# Tuning a nanobody against ThiS

Our target is the thiamine biosynthesis protein ThiS, from Chloroflexota.

Target sequence: MRETKITVNGEDQPYREQTVAELLAMQGIAPDQAGIAVAVNGKVIVRGRWQEHRLQPNDRVEIVKAVAGG

Starting nanobody: EVQLVESGGGLVQPGGSLRLSCAASGFTFSEANFSWVRQAPGKGLEWVAFILKWPGYTDYVDSVKGRFTISRDNAKKSLYLQMNSLRAEDTAVYYCAKASTTRLQPDSRGQGTLVTVSS

The two are predicted to dock like this:
Amino acid sequence: MRETKITVNGEDQPYREQTVAELLAMQGIAPDQAGIAVAVNGKVIVRGRWQEHRLQPNDRVEIVKAVAGG
Amino acid sequence: EVQLVESGGGLVQPGGSLRLSCAASGFTFSEANFSWVRQAPGKGLEWVAFILKWPGYTDYVDSVKGRFTISRDNAKKSLYLQMNSLRAEDTAVYYCAKASTTRLQPDSRGQGTLVTVSS
Repeated sequence: MRETKITVNGEDQPYREQTVAELLAMQGIAPDQAGIAVAVNGKVIVRGRWQEHRLQPNDRVEIVKAVAGG
Repeated sequence: EVQLVESGGGLVQPGGSLRLSCAASGFTFSEANFSWVRQAPGKGLEWVAFILKWPGYTDYVDSVKGRFTISRDNAKKSLYLQMNSLRAEDTAVYYCAKASTTRLQPDSRGQGTLVTVSS
């Protein structure tokens, strides 16, 4: 009945069985896109491990995107 | 108000070194992530490097790996870019930028500092 969730940049969303790479794809972020960093629960997940790192219920995810300006 | 001020640019010969500085105010420095971006004459902005609020977490565009080092000093509220083995292709205006976790809008960047690598 009640959905478990994760937070992404401070906003809740439903937990799904997914990897970091799959979460980034939902955000429109290509796997080879430069200037992206991801941390889960305060620990950075290096790019080489994005496709194997599975998110868990209640994970706090921070996605940092380098801004090239407008 | 958020302010970022770049300095340290100048004219340098190929193979030389420069250290850029970025002084920050108007926000909690230790909680922010930062990047350096650059704009070569007549070109768009290119991301160069970022540094996260957690120690030891940095990354660079491939063309500068091994030559440039981003660092921060939370006590001095300052961001740095050490540039070694400079090449003509590194000629650009360099900006420091506070990275946004919302990604929809850049938080801010400074006015830039010009680096010219020329014989």

Every structure and binding outcome we discuss is a computer prediction rather than a measurement.

## Round 1: L52Y

We begin in the nanobody's CDR2, numbering each chain sequentially, where L52Y swaps a leucine for a larger aromatic. Our parent, the best design so far, is the starting nanobody. It has no reliable pose, so we cannot say what L52 touches.

With L52Y in place, the target is predicted to be engaged worse than by the parent. The pose stays uncertain, leaving no contacts to explain why, and we keep leucine.

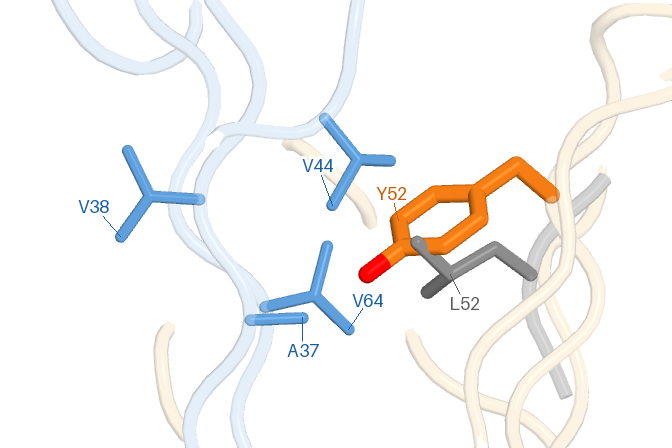
L52Y with target A37, V38, V44 and V64, showing the old side chain in gray, the new one in orange and the target's residues in blue. These views use one predicted model apiece and draw its polar contacts as dashes; a bond that most other predictions lack is treated as absent in the text.

## Round 2: F50T+W54G

Next, F50T+W54G replaces two CDR2 aromatics with small residues. Their partners in the parent are unknown.

In modelled binding, this variant is impaired, and the parent stays. Losing hydrophobic surface is a plausible cause, but we have no trustworthy pose to check.

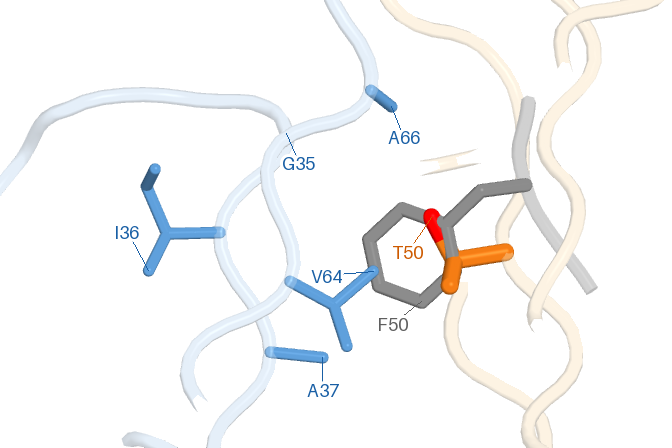
F50T with target G35, I36, A37, V64 and A66.

## Round 3: S35Y+F50R

Now S35Y+F50R adds a ring to CDR1 and a positive charge to CDR2. Again, we cannot assign contacts to the old residues.

Taken as a pair, these mutations are predicted to disfavor binding, so we drop them. Bulk or charge could be responsible, and the unsettled pose cannot tell us which.

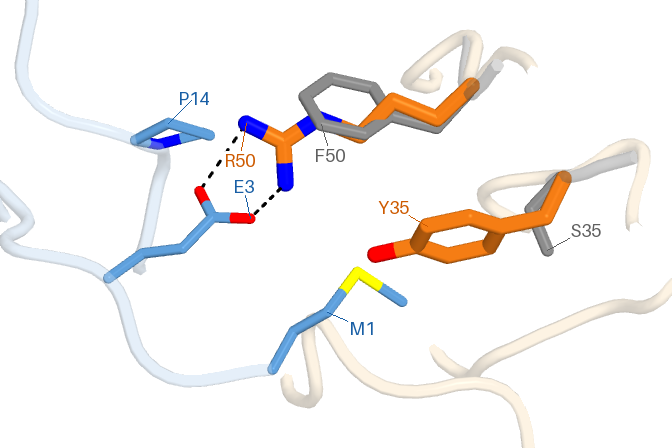
S35Y+F50R, with the old binder laid onto the new pose and target M1, E3 and P14 drawn.

## Round 4: F50L+Y57T

F50L+Y57T removes two CDR2 rings whose contacts are unknown, while keeping position 50 hydrophobic.

We note the predicted affinity for the target: worsened. There is still no dependable pose to interpret, and neither mutation goes forward.

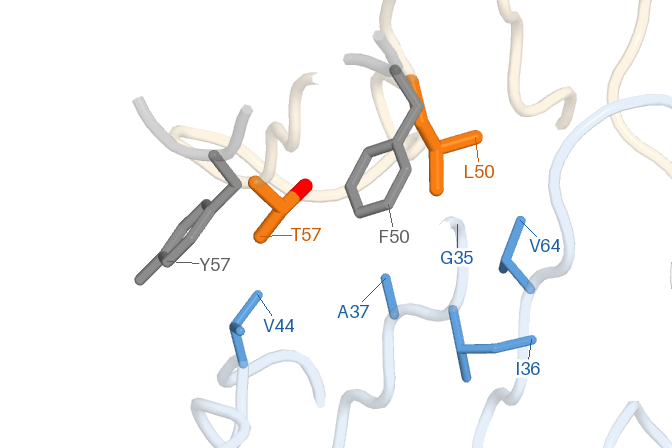
F50L+Y57T with target G35, I36, A37, V44 and V64.

## Round 5: Y57T

Here Y57T comes alone, shortening that CDR2 tyrosine of unknown contacts while retaining a hydroxyl.

Our summary for Y57T is a predicted setback, so tyrosine stays. The pose remains unresolved, but this single change suggests that the ring's size or reach is useful.

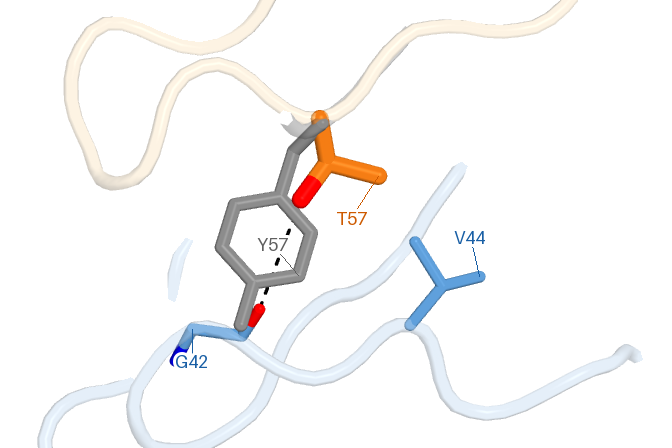
Y57T, with the old binder laid onto the new pose and target G42 and V44 drawn.

## Round 6: A99P

We move to CDR3, where A99P constrains the backbone. We have no dependable picture of what the alanine touches.

The modelled interaction keeps roughly the strength of the parent's. The proline only grazes target K65, perhaps too lightly to matter, and we stay with the parent.

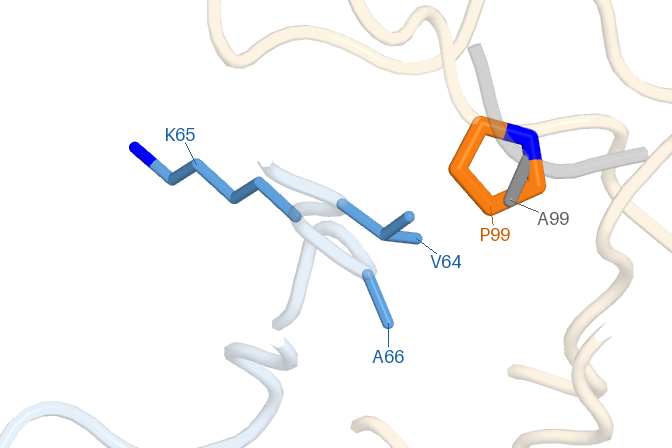
A99P with target V64, K65 and A66.

## Round 7: L52G+W54D+Y57H

Back in CDR2, L52G+W54D+Y57H trades three largely hydrophobic residues, none with assigned contacts, for smaller or more polar ones.

With these in place, the target is expected to be engaged worse than by the parent, which we keep. No credible pose emerges, though the result fits a need for hydrophobic bulk in this loop.

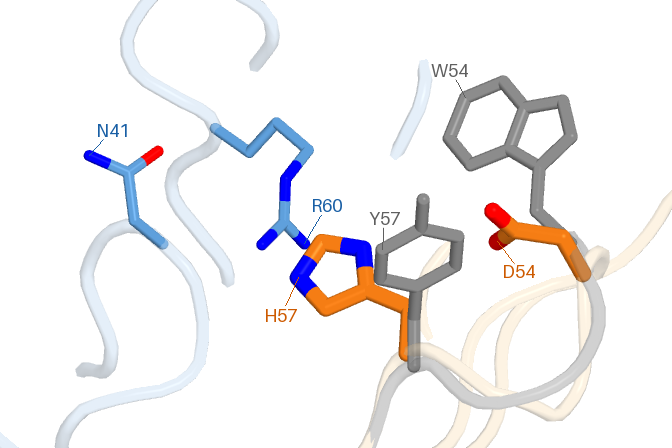
W54D and Y57H, with the old binder laid onto the new pose and target N41 and R60 drawn.

## Round 8: F34M+A99V+Q105G

F34M+A99V+Q105G puts a flexible methionine in CDR1, and a branched valine and a glycine in CDR3. The old residues' contacts are again unknown.

As for predicted binding, this variant is greatly improved, and it becomes the parent. We now have a pose to read: binder V99 rests against target V64 and A66, where a strand gives way to a loop. Binder M34 and G105 make no consistent contact here.

Valine plausibly supplies nonpolar surface that alanine lacks, while the other two may help shape the loops. Because all three arrive together, we cannot credit any one.

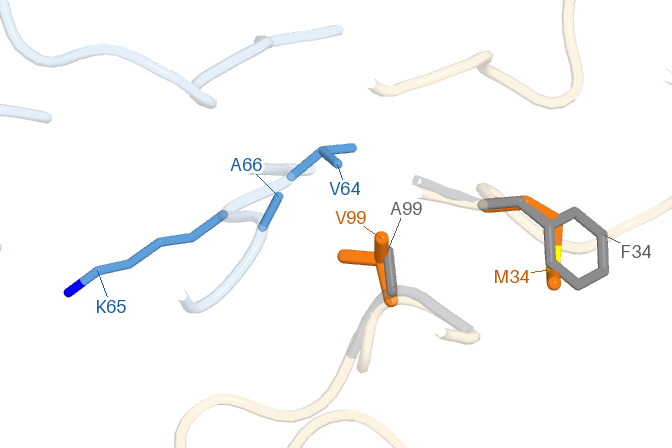
A99V and F34M with target V64, K65 and A66.

## Round 9: F50Q+T101I

F50Q+T101I makes a CDR2 position more polar and a CDR3 position less so. In the parent, F50 lies across target G35, I36 and A37, while binder T101 just brushes target N9.

Taken together, these mutations appear to disfavor computed binding strongly, and we discard them. The pose becomes unreliable. Glutamine may be a poor cover for that nonpolar patch, although the isoleucine could contribute too.

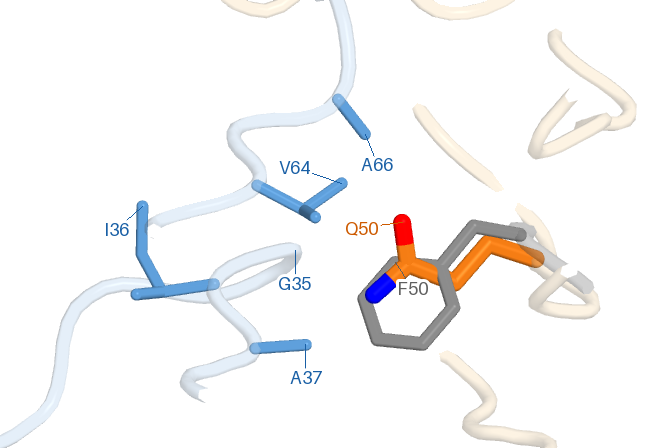
F50Q with target G35, I36, A37, V64 and A66.

## Round 10: T101H

T101H places an imidazole ring in CDR3, where threonine only skims the target's loop residue N9.

We enter T101H with its predicted affinity worsened, and keep the parent. The histidine lies against target N9 and forms a hydrogen bond to it involving the backbone, while binder V99 gains target K65. But the pose shifts as well, so these local gains may come at the expense of the overall fit.

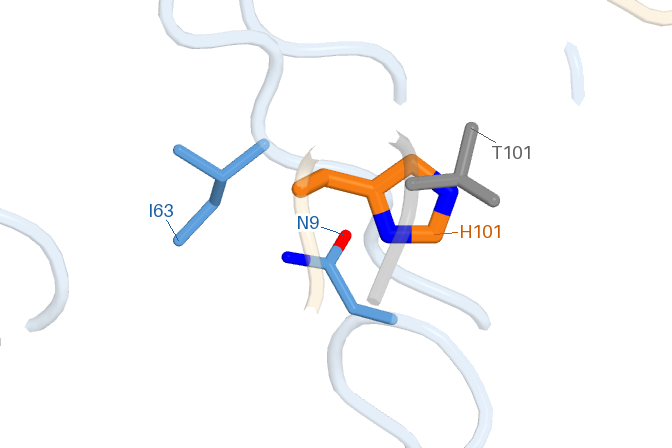
T101H with target N9 and I63.

## Round 11: F50T+W54S+V99L

F50T+W54S+V99L changes both CDR2 and CDR3. Binder F50 covers target G35 through A37, and binder V99 meets target V64 and A66. Binder W54 spans target A39, G42, V44 and E62, and hydrogen-bonds to the backbone of that glycine.

In summary, this is a large predicted setback, and the parent stands. We lose the reliable pose. Small hydroxyl side chains probably cannot replace two broad rings, and we cannot separate out the leucine's effect.

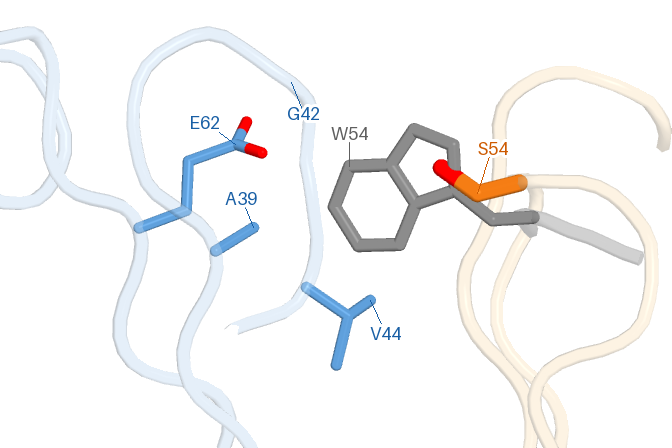
W54S with target A39, G42, V44 and E62.

## Round 12: F50L+W54G

F50L+W54G revisits the same CDR2 rings, one over target G35 through A37, the other over target A39, G42, V44 and E62.

The computed interaction loses strength against the parent, so both rings stay. The glycine makes no lasting contact, and the leucine meets target V64 and A66 in a shifted pose. Binder L104 and P106 pick up target K65 and A68 respectively, but binder K53 loses its salt bridge to target E62. We can infer that one or both rings help hold CDR2 in register.

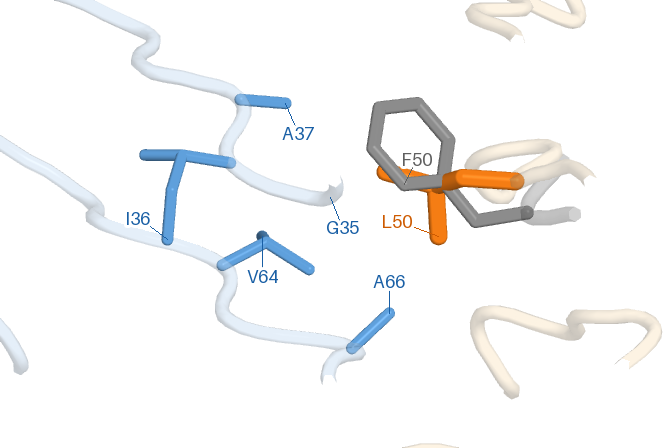
F50L with target G35, I36, A37, V64 and A66.

## Round 13: P106I

P106I puts a branched hydrophobic side chain late in CDR3, where proline has no persistent contact with the target.

With P106I in place, the target is predicted to be engaged better than by the parent, and we carry it forward. The isoleucine settles against target A66, V67 and A68, a nonpolar loop segment that likely suits it. Elsewhere, binder S35 now touches target A66 and hydrogen-bonds to its backbone, and the nanobody's framework W47 reaches target V67.

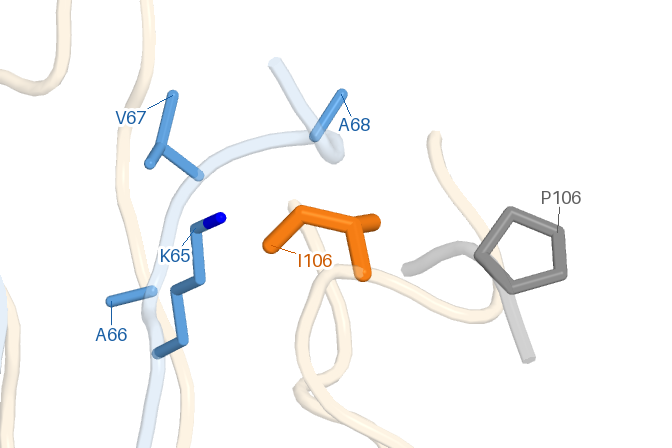
P106I with target K65, A66, V67 and A68.

## Round 14: I106M

I106M offers a longer, unbranched side chain at that CDR3 position, where isoleucine contacts target A66 through A68.

In modelled binding, this variant is severely impaired, so we keep isoleucine. Methionine scarcely reaches target A68, and binder S35 loses both its packing and its hydrogen bond with target A66. Hydrophobicity alone seems insufficient: isoleucine's branched shape may seat this loop in a way that neither proline nor methionine does.

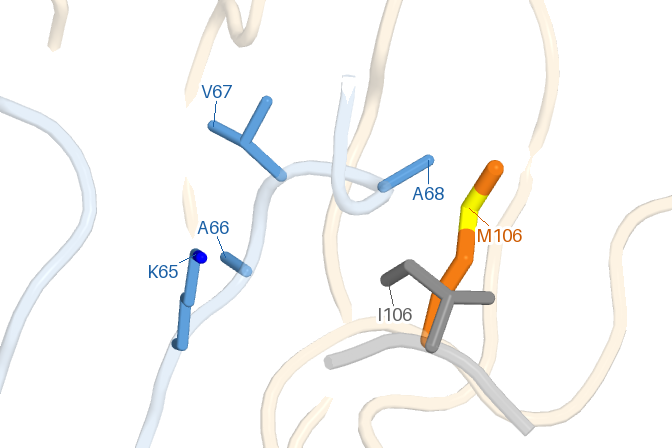
I106M with target K65, A66, V67 and A68.

## Round 15: P55N+T101Q

P55N+T101Q introduces an amide into each of CDR2 and CDR3. Binder P55 has no regular partner on the target, and binder T101 lightly touches target N9.

Taken as a pair, the mutations are predicted to favor binding, and this becomes our parent. Yet the asparagine makes no stable contact, and the glutamine still only grazes target N9. Binder W54 gains target V64, while binder N33, S35 and L52 lose packing against target V64, A66 and A37 respectively. These contacts do not explain the gain, and we cannot assign it to either mutation.

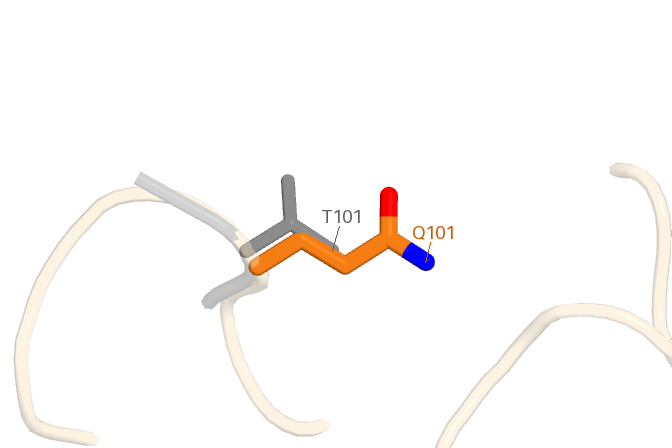
T101Q, with no target residue close enough to be drawn.

## Round 16: W54S+L104G

W54S+L104G trims two large side chains. In CDR2, the tryptophan covers target A39, G42, V44, E62 and V64. In CDR3, the leucine leans on the target's strand residues I63 and K65.

We note the expected affinity: much worsened, so the parent stays. The serine holds no contact, while the glycine makes a backbone-to-backbone hydrogen bond with target K65, a bond that binder G105 loses. Binder I106 also loses target A68, although binder L45 reaches it and binder L52 regains target A37. Those gains probably cannot repay the lost hydrophobic packing, whichever mutation costs more.

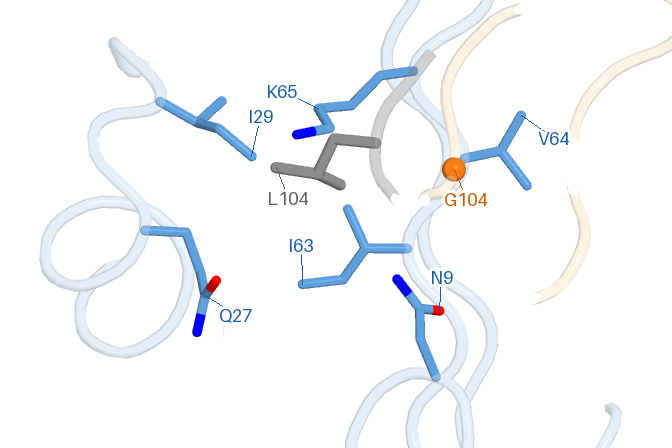
L104G with target N9, Q27, I29, I63, V64 and K65.

## Round 17: F50T

Now F50T comes alone. The parent's CDR2 phenylalanine lies over target G35, I36, A37 and A66.

Our summary for F50T is a large predicted setback, and we retain phenylalanine. Threonine only brushes target A66. Binder N33 gains target V64 and binder L52 gains target A37 and V44, but binder S35 loses its hydrogen bond to target A66, and binder I106 loses target A68.

A broad, flat ring likely suits the shallow surface that glycine and alanine present. That fits the other variants at position 50, including those with leucine, although each carries additional mutations.

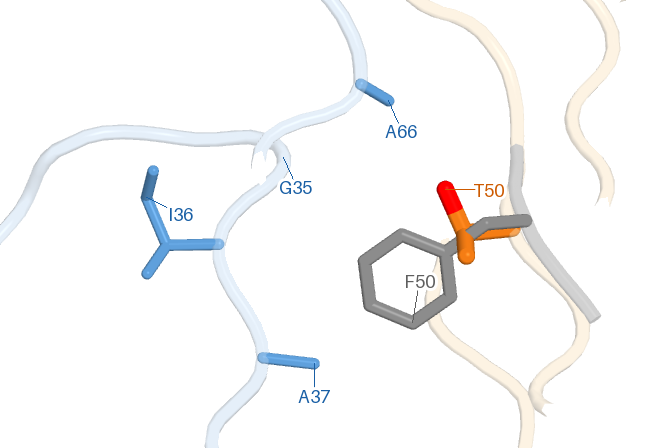
F50T with target G35, I36, A37 and A66.

## What this target wants

Our best design comes from round 15 and carries F34M+P55N+A99V+T101Q+Q105G+P106I. It is predicted to bind far better than the start, with a confidently modelled interface.

Final nanobody: EVQLVESGGGLVQPGGSLRLSCAASGFTFSEANMSWVRQAPGKGLEWVAFILKWNGYTDYVDSVKGRFTISRDNAKKSLYLQMNSLRAEDTAVYYCAKVSQTRLGIDSRGQGTLVTVSS

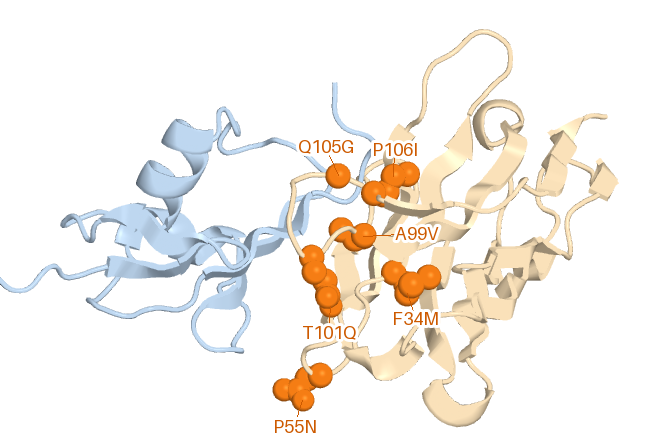
The whole final complex, with the target in pale blue, the binder in pale orange and side chains that differ from the start as orange spheres.

The predictions favor hydrophobic coverage of the target's strands and neighboring loops. In CDR2, that means aromatics: F50 over target G35 through A37, W54 across the patch around target A39 and V44, and Y57 against target V44 and V46. Beside them, binder L52 meets target V64, and the positive charge of binder K53 pairs with target E62.

In CDR3, they favor branched aliphatic side chains, with V99, L104 and I106 together covering target I63 through A68. The nanobody's framework W47 adds packing, while its small G105 and S35 hydrogen-bond to the backbones of target K65 and A66 respectively.

They disfavor replacing the CDR2 rings with small or polar residues, methionine or proline at binder position 106, and histidine at binder position 101. That histidine reminds us to judge the whole interface, since a design can gain contacts and still be predicted to bind more weakly.